Designing a minibinder against a MaoC family dehydratase

The binder covers a patch of helices, loops and exposed strand on a MaoC family dehydratase from Alphaproteobacteria. The 64-residue minibinder lays two helices and a short strand across this surface. Every structure and binding outcome here is computed, and none is measured.

Target sequence: MLVDQPAIDAYARITGDFNPIHLDPVFAATTPMHGIIAHGTMSLGLIWQMIARNLGTPAAAARMTVRFVSPVRPGDRIVAGGAEACDGRHSIWVKNQKDEFVIHGHLEVGGQAERRKAAT

Starting binder: QSSSSGVSSETERELKENYEALKNWLRIQAIASGKPSLFEKRLEKLKKASSNYGKVFSSSDLNQ

The predicted pose of the binder on its target:
Amino acid sequence: MLVDQPAIDAYARITGDFNPIHLDPVFAATTPMHGIIAHGTMSLGLIWQMIARNLGTPAAAARMTVRFVSPVRPGDRIVAGGAEACDGRHSIWVKNQKDEFVIHGHLEVGGQAERRKAAT
Amino acid sequence: QSSSSGVSSETERELKENYEALKNWLRIQAIASGKPSLFEKRLEKLKKASSNYGKVFSSSDLNQ
């Protein structure tokens, strides 16, 4: 997904999140980020789209543990990825066009203690 | 169906689907905890965590 400024502006309108660090280059330059960053929830949304496509709508037993490694800047292209691990966990990530981690962590599915909703 | 002069209609659709996937996960988490009213607090926690670089965030943190 290409994350340019028009996409960030549209995402702000869709989410109602108008934090100026995403929208105002003058304000963003005064922050520790020294410029505009995309909403971190956009990168999480890519992960959950990938999970929904590959695992279906996750049950409450799905547990995510992630590190937010680096910001997404206007002009970055991001992609979600995942791989099965040998212990029943899935590695999950978002990487940019330089193959650098934006988000890195794991997802646990199939917890035995989960109280089930009614089956479909 | 909606189009924006700032982005293509396909891009706007992708962004809407992106946000819906995140919201759907949070709704499921809120319902499973027996506290569906926590959706907005959990969304706020997630926004804060997503800008706290270098730190680990766990979905169990949403239960508080």

Mutations are always in the binder, and the residues they touch are the target's. Each mutant is built on the best design so far and compared with it. Mutations come in groups, so individual explanations are inferences.

The first mutant is Asn18Asp + Trp25Phe + Tyr53Pro + Val56Pro. Asn18 hydrogen-bonds to the target's Met42 backbone, Trp25 rests on Trp48 and Met64, Tyr53 touches Met33, Phe68, Ser70 and Pro71, and Val56 grazes the target strand. Predicted binding suffers badly. Asp18 loses the hydrogen bond, probably because a carboxylate cannot donate one, and Pro53 covers only Met33 and Ile37.

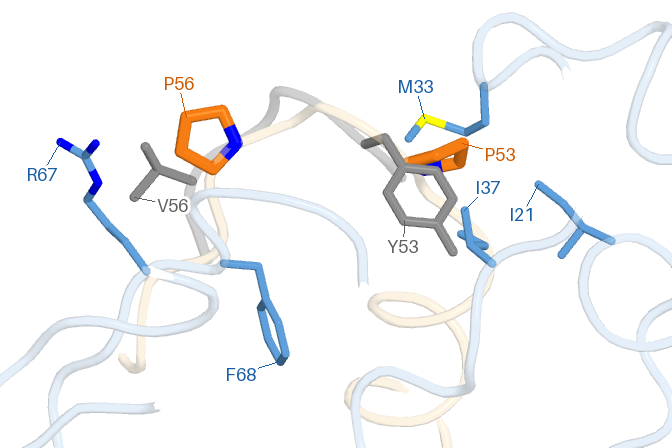
Tyr53Pro and Val56Pro near target Met33, Ile37, Arg67 and Phe68, with old side chains gray, new ones orange and the target blue. These views use one predicted model apiece and draw its polar contacts as dashes; the text follows the consensus of the predictions, so the two can differ.

In Ile28Val + Ser50Ala + Tyr53Pro + Ser59Thr, Ile28 starts on target Ala60, Ser50 on Gly40 and Phe68, Tyr53 in its loop site and Ser59 on Met64. In the model, these mutations appear to compromise binding. Val28 and Ala50 keep their partners, while Pro53 again gives up Phe68 and Ser70, suggesting that this site needs a broad ring.

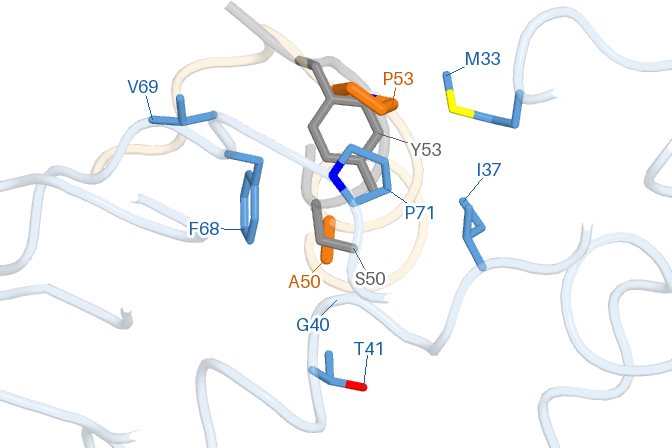
Tyr53Pro and Ser50Ala beside target Met33, Gly40, Phe68 and Pro71.

Leu22Lys + Ile28Glu + Phe57Tyr alters residues lying on target Thr41 and Leu44, on Ala60, and on Met64, Val66 and Phe68, respectively. With these, the binder is expected to bind far less tightly. No reliable pose emerges, so contacts cannot explain it, though charges in two largely nonpolar sites are plausible culprits.

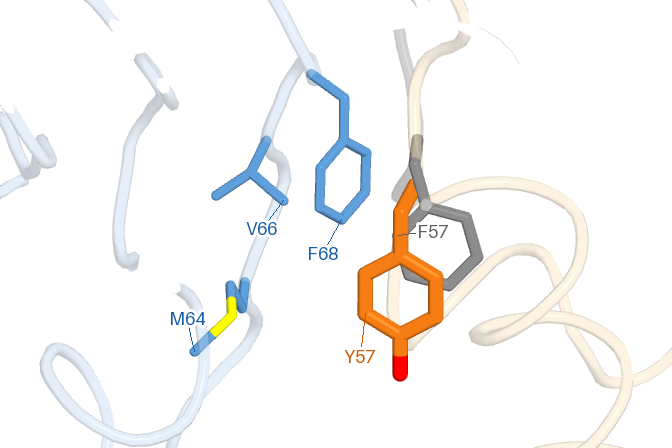
Phe57Tyr with target Met64, Val66 and Phe68.

Next is Ala21Gly + Gln29Arg + Asn52Asp + Ser59Met. Ala21 sits on target Trp48 and Gln49, Gln29 and Asn52 make only glancing contact, and Ser59 hydrogen-bonds twice to the Met64 backbone. Of the two designs, the predicted better binder is the unmutated one. Gly21 sheds packing, Met59 loses the side-chain hydrogen bond, and Arg29 approaches the target's Arg63, which likely repels it.

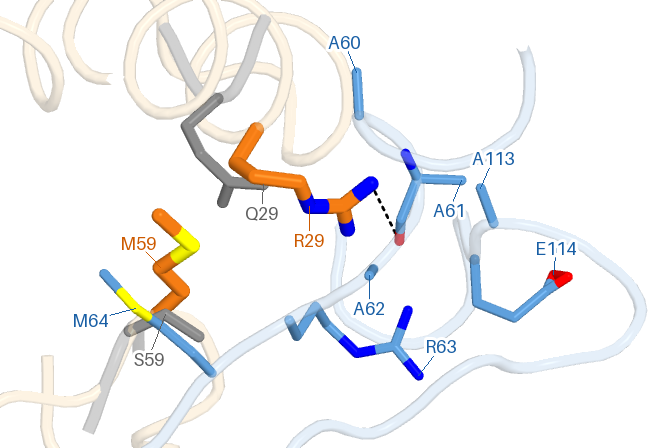
Gln29Arg and Ser59Met near target Ala61, Arg63 and Met64.

Leu22Tyr + Ile28Val + Tyr53Arg revisits the contacts with target Thr41 and Leu44, Ala60, and the patch around Phe68. As modelled, this mutant may well bind much less tightly than the best design so far. Tyr22 hydrogen-bonds to Tyr11 and Thr41 but leaves Leu44, and Arg53 only skims its site. Polar bonds seem a poor trade for that packing.

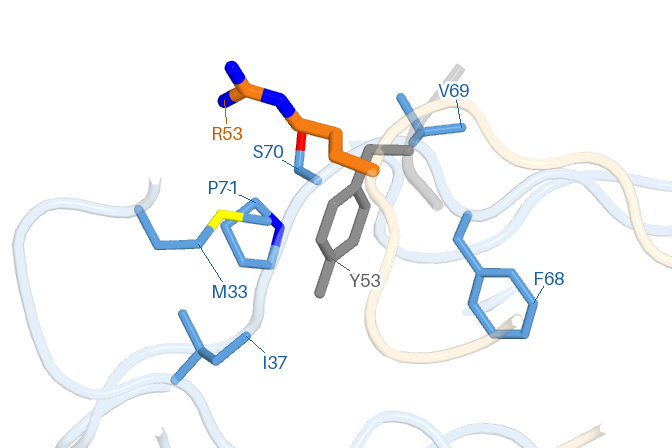
Tyr53Arg near target Met33, Phe68, Ser70 and Pro71.

In Leu22Val + Ser50Pro + Asn52Arg + Phe57Tyr, the outgoing residues touch target Thr41 and Leu44, Gly40 and Phe68, Phe68 lightly, and the strand from Met64 to Phe68. Computed binding suffers. Val22 misses Leu44, Tyr57 exchanges Phe68 for Trp48, and Pro50 loses steady contact, perhaps because proline distorts the second helix.

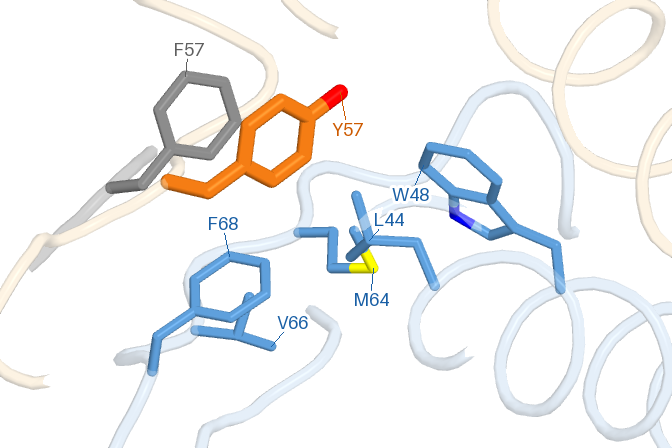
Phe57Tyr among target Trp48, Met64, Val66 and Phe68.

Tyr19Phe + Ser50Ala + Ser51Asp + Ser59Thr follows. Tyr19 lies on target Tyr11, Ile14 and Thr15, Ser50 on Gly40 and Phe68, and Ser59 on Met64, while Ser51 has no steady partner. In the model, the set appears to boost binding, and it is carried forward. Asp51 hydrogen-bonds to His22 and the Gly40 backbone, which probably outweighs the like charge of nearby Asp17. Ala50 adds Thr41, Phe19 keeps Ile14 and Thr15, and Thr59 retains both hydrogen bonds.

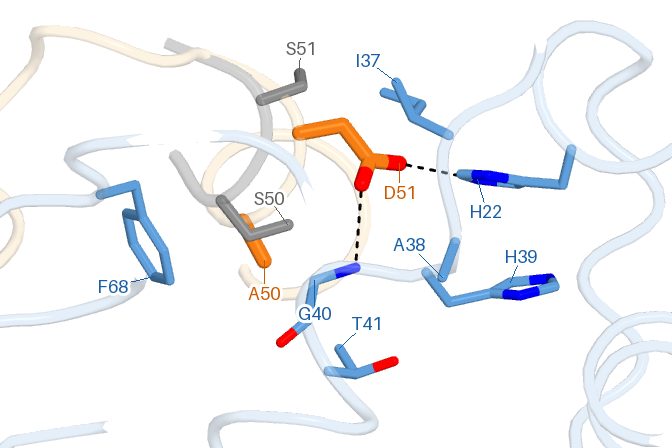
Ser50Ala and Ser51Asp beside target His22, Gly40, Thr41 and Phe68.

Leu15Gln + Glu17Arg + Phe19Trp + Phe57Trp changes residues on target Ala7 and Met42, at the edge of Gln49, on Ile14 and Thr15, and on Met64 and Phe68. The binder is now expected to bind less tightly. Gln15 hydrogen-bonds to the Ala7 backbone but leaves Met42, and Trp57 leaves Met64. Lost hydrophobic contact may be the cost.

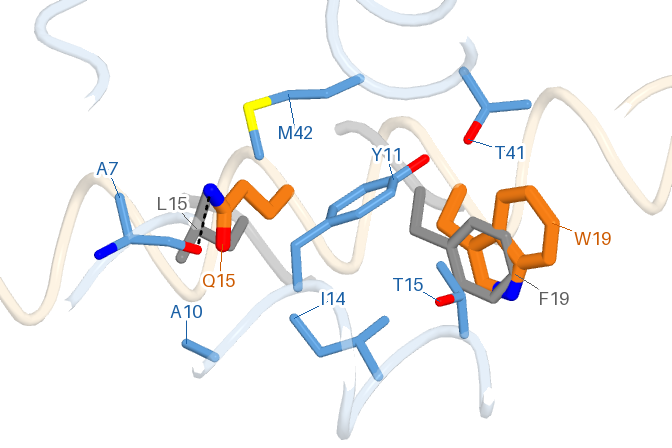
Leu15Gln and Phe19Trp against target Ala7, Tyr11, Ile14 and Met42.

Before Asn18Gly + Ala50Tyr + Gly54Val, Asn18 bonds to target Met42, Ala50 fits against Gly40, Thr41 and Phe68, and Gly54 pairs with the Phe68 backbone. Of the two designs, the prediction prefers the best design so far. Gly18 and Val54 lose their hydrogen bonds. Tyr50 reaches Ile37 and His39, but its bulk may displace neighbors, since the binder's Asp51 and Tyr53 both lose contacts.

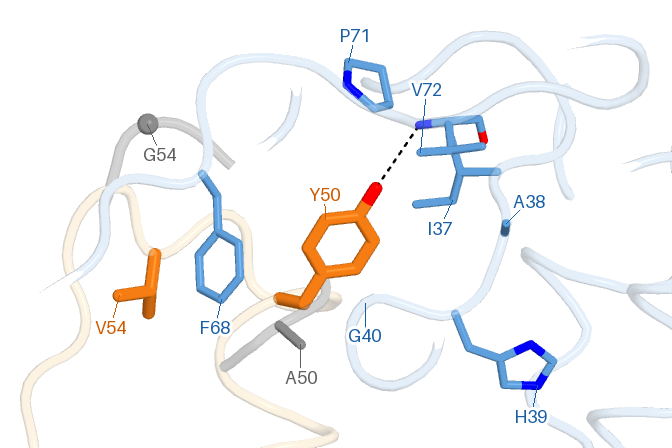
Ala50Tyr and Gly54Val near target Ile37, His39, Gly40 and Phe68.

Trp25Val + Ala50Asp + Asn52Met + Phe57Leu replaces contacts with target Trp48 and Met64, the Gly40 site, the rim of Phe68, and Met64 and Phe68. This mutant is predicted to bind less tightly than the best design so far. Asp50 turns to hydrogen-bond with target Asn19 and His22, and Met52 gains Phe68, but Val25 and Leu57 both leave Met64, probably being too small to cover it.

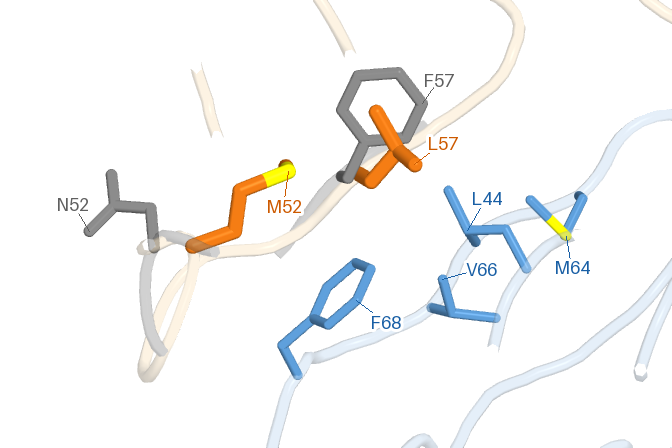
Phe57Leu and Asn52Met near target Leu44, Met64 and Phe68.

In Val7Tyr + Leu15Met + Asn18Phe + Trp25Tyr, Val7 starts on target Pro6 and Ala10, Leu15 and Asn18 on Met42, and Trp25 on Trp48 and Met64. Predicted binding suffers severely. Tyr7 trades its packing for a bond to Asp4, and Tyr25 leaves Met64. Phe18 spreads over Met1, Leu46 and Gln49, which apparently cannot make up for it and Met15 both leaving Met42.

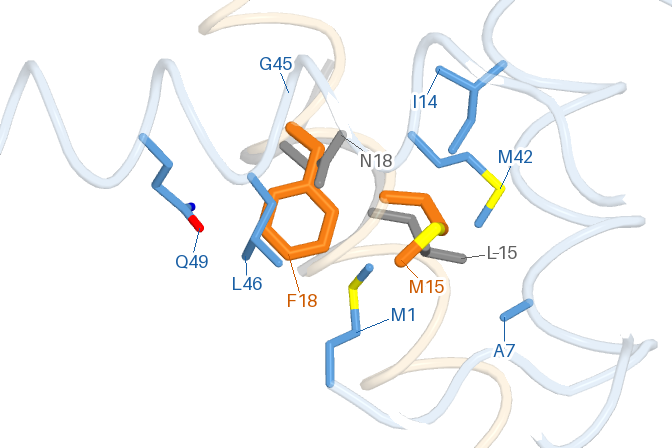
Asn18Phe and Leu15Met near target Met1, Ala7, Met42 and Gln49.

Glu14Arg + Ser58Thr + Ser60Glu acts at the rim, where Glu14 brushes target Gln49, Ser58 touches Thr65 and Ser60 has no steady partner. In the model, these mutations appear to strengthen binding, and they are kept. Glu60 forms a salt bridge with Arg63, the likeliest contributor. Thr58, a residue well suited to strands, stays on Thr65, and Arg14 remains peripheral.

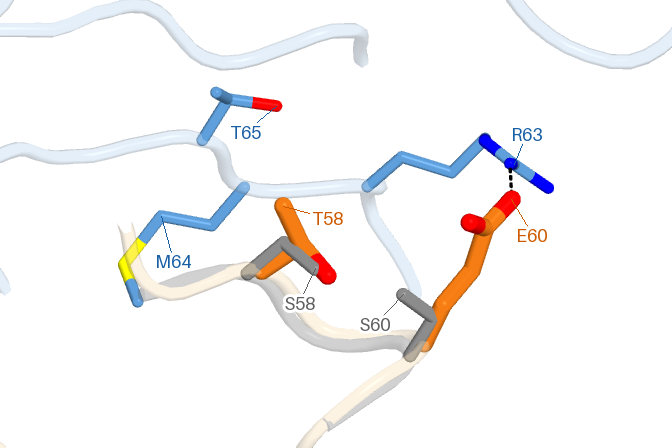
Ser58Thr and Ser60Glu beside target Arg63, Met64 and Thr65.

Phe19Tyr + Ala50Ser + Asp51Ser + Thr58Ser restores four starting residues, at the contacts with target Ile14 and Thr15, the Gly40 site, His22, and Thr65. The binder is expected to bind much less tightly. Tyr19 regains Tyr11, but Ser50 loses Thr41 and Ser51 makes neither of the aspartate's hydrogen bonds, supporting the value of the Ala50 and Asp51 pair.

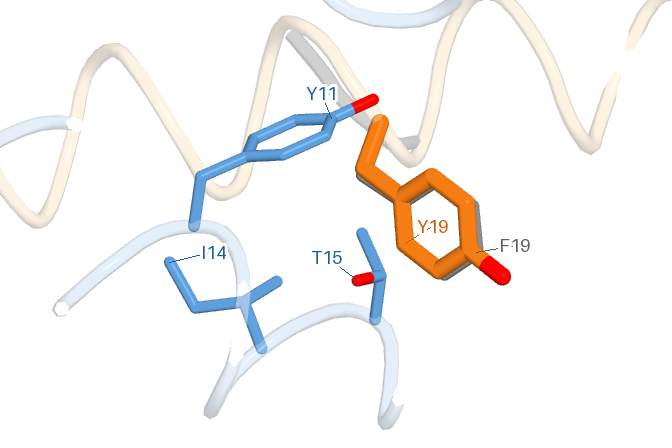
Phe19Tyr against target Tyr11, Ile14 and Thr15.

In Glu12Asp + Ala21Glu + Leu22Gly + Asp51Arg, Glu12 initially grazes target Ile14, Ala21 lies on Trp48 and Gln49, Leu22 covers Thr41, Leu44 and Gly45, and Asp51 bonds to His22 and Gly40. Of the two designs, the best design so far is the predicted better binder. Arg51 gains a salt bridge with Asp17 but forfeits both hydrogen bonds, and Gly22 likely leaves a hollow.

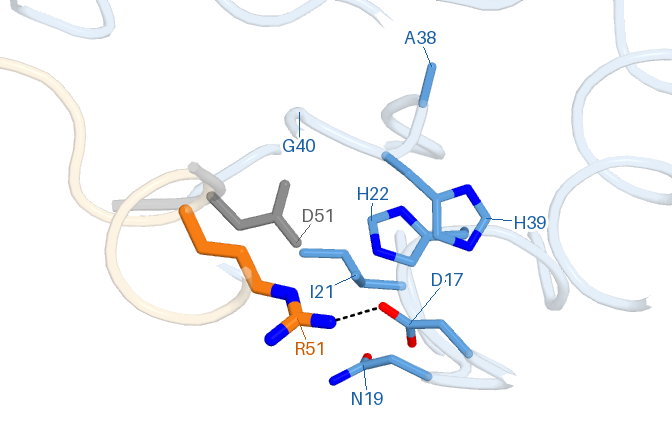
Asp51Arg near target Asp17, Asn19, His22 and Gly40.

Asn18Lys + Lys47Phe + Asn52Ile + Thr58Ala changes the bond to target Met42, the contact with Asp17, a light touch on Phe68 and the packing on Thr65. As computed, this mutant may well bind far less tightly. Lys18 bonds to Gln49 instead, Phe47 puts an uncharged ring beside Asp17, and Ala58 hardly reaches Thr65. Losing the Met42 bond is again a likely cost.

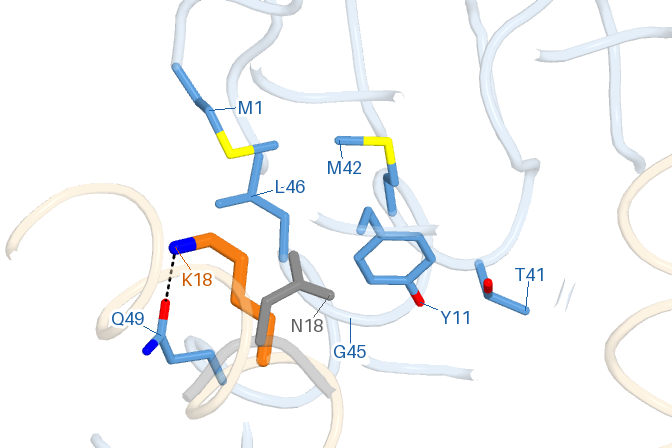
Asn18Lys among target Met1, Met42, Gly45 and Gln49.

Asn18Leu + Leu22Glu + Ala50Tyr + Phe57Tyr replaces residues on target Met42, Leu44, Gly40 and Phe68, respectively. Computed binding suffers heavily. Leu18 cannot donate the side-chain hydrogen bond, Glu22 leaves Leu44 and bonds to Tyr11, and Tyr57 leaves Phe68. Tyr50 gains several neighbors, evidently without compensating.

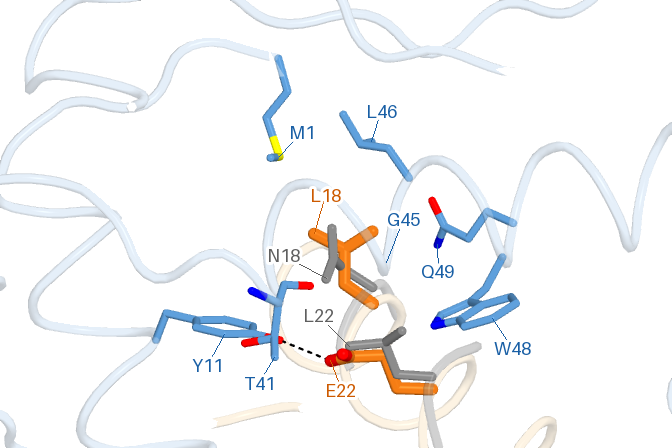
Asn18Leu and Leu22Glu near target Tyr11, Thr41, Gly45 and Trp48.

The best design overall carries Glu14Arg + Tyr19Phe + Ser50Ala + Ser51Asp + Ser58Thr + Ser59Thr + Ser60Glu. It is predicted to bind better than the start, with a confidently modelled interface.

Final binder: QSSSSGVSSETERRLKENFEALKNWLRIQAIASGKPSLFEKRLEKLKKAADNYGKVFTTEDLNQ

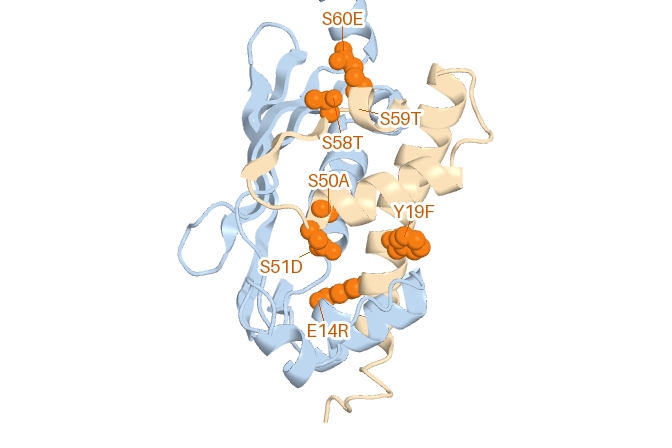
The final complex, with the target pale blue, the binder pale orange and side chains that differ from the start as orange spheres.

Against this target, the predictions favor a mostly hydrophobic first helix, with binder Leu15 on Met42, Phe19 on Ile14, Leu22 on Leu44 and Trp25 on Trp48 and Met64. Within it, Asn18 supplies a compact donor to the Met42 backbone. Around the target's Phe68, they favor small Ala50 and aromatic Tyr53 and Phe57, with binder Gly54, Phe57 and Thr59 pairing backbone to backbone along the target strand. Acidic residues suit binder position 51, facing His22 and Gly40, and position 60, facing Arg63.

Although no mutation is tested alone, the predictions argue against replacing binder Asn18, putting charge or a different size at 22, shrinking 25 or 53, placing bulk or proline at 50, and bringing positive charge near the target's Arg63. Extra contacts seldom appear to repay the loss of these anchors.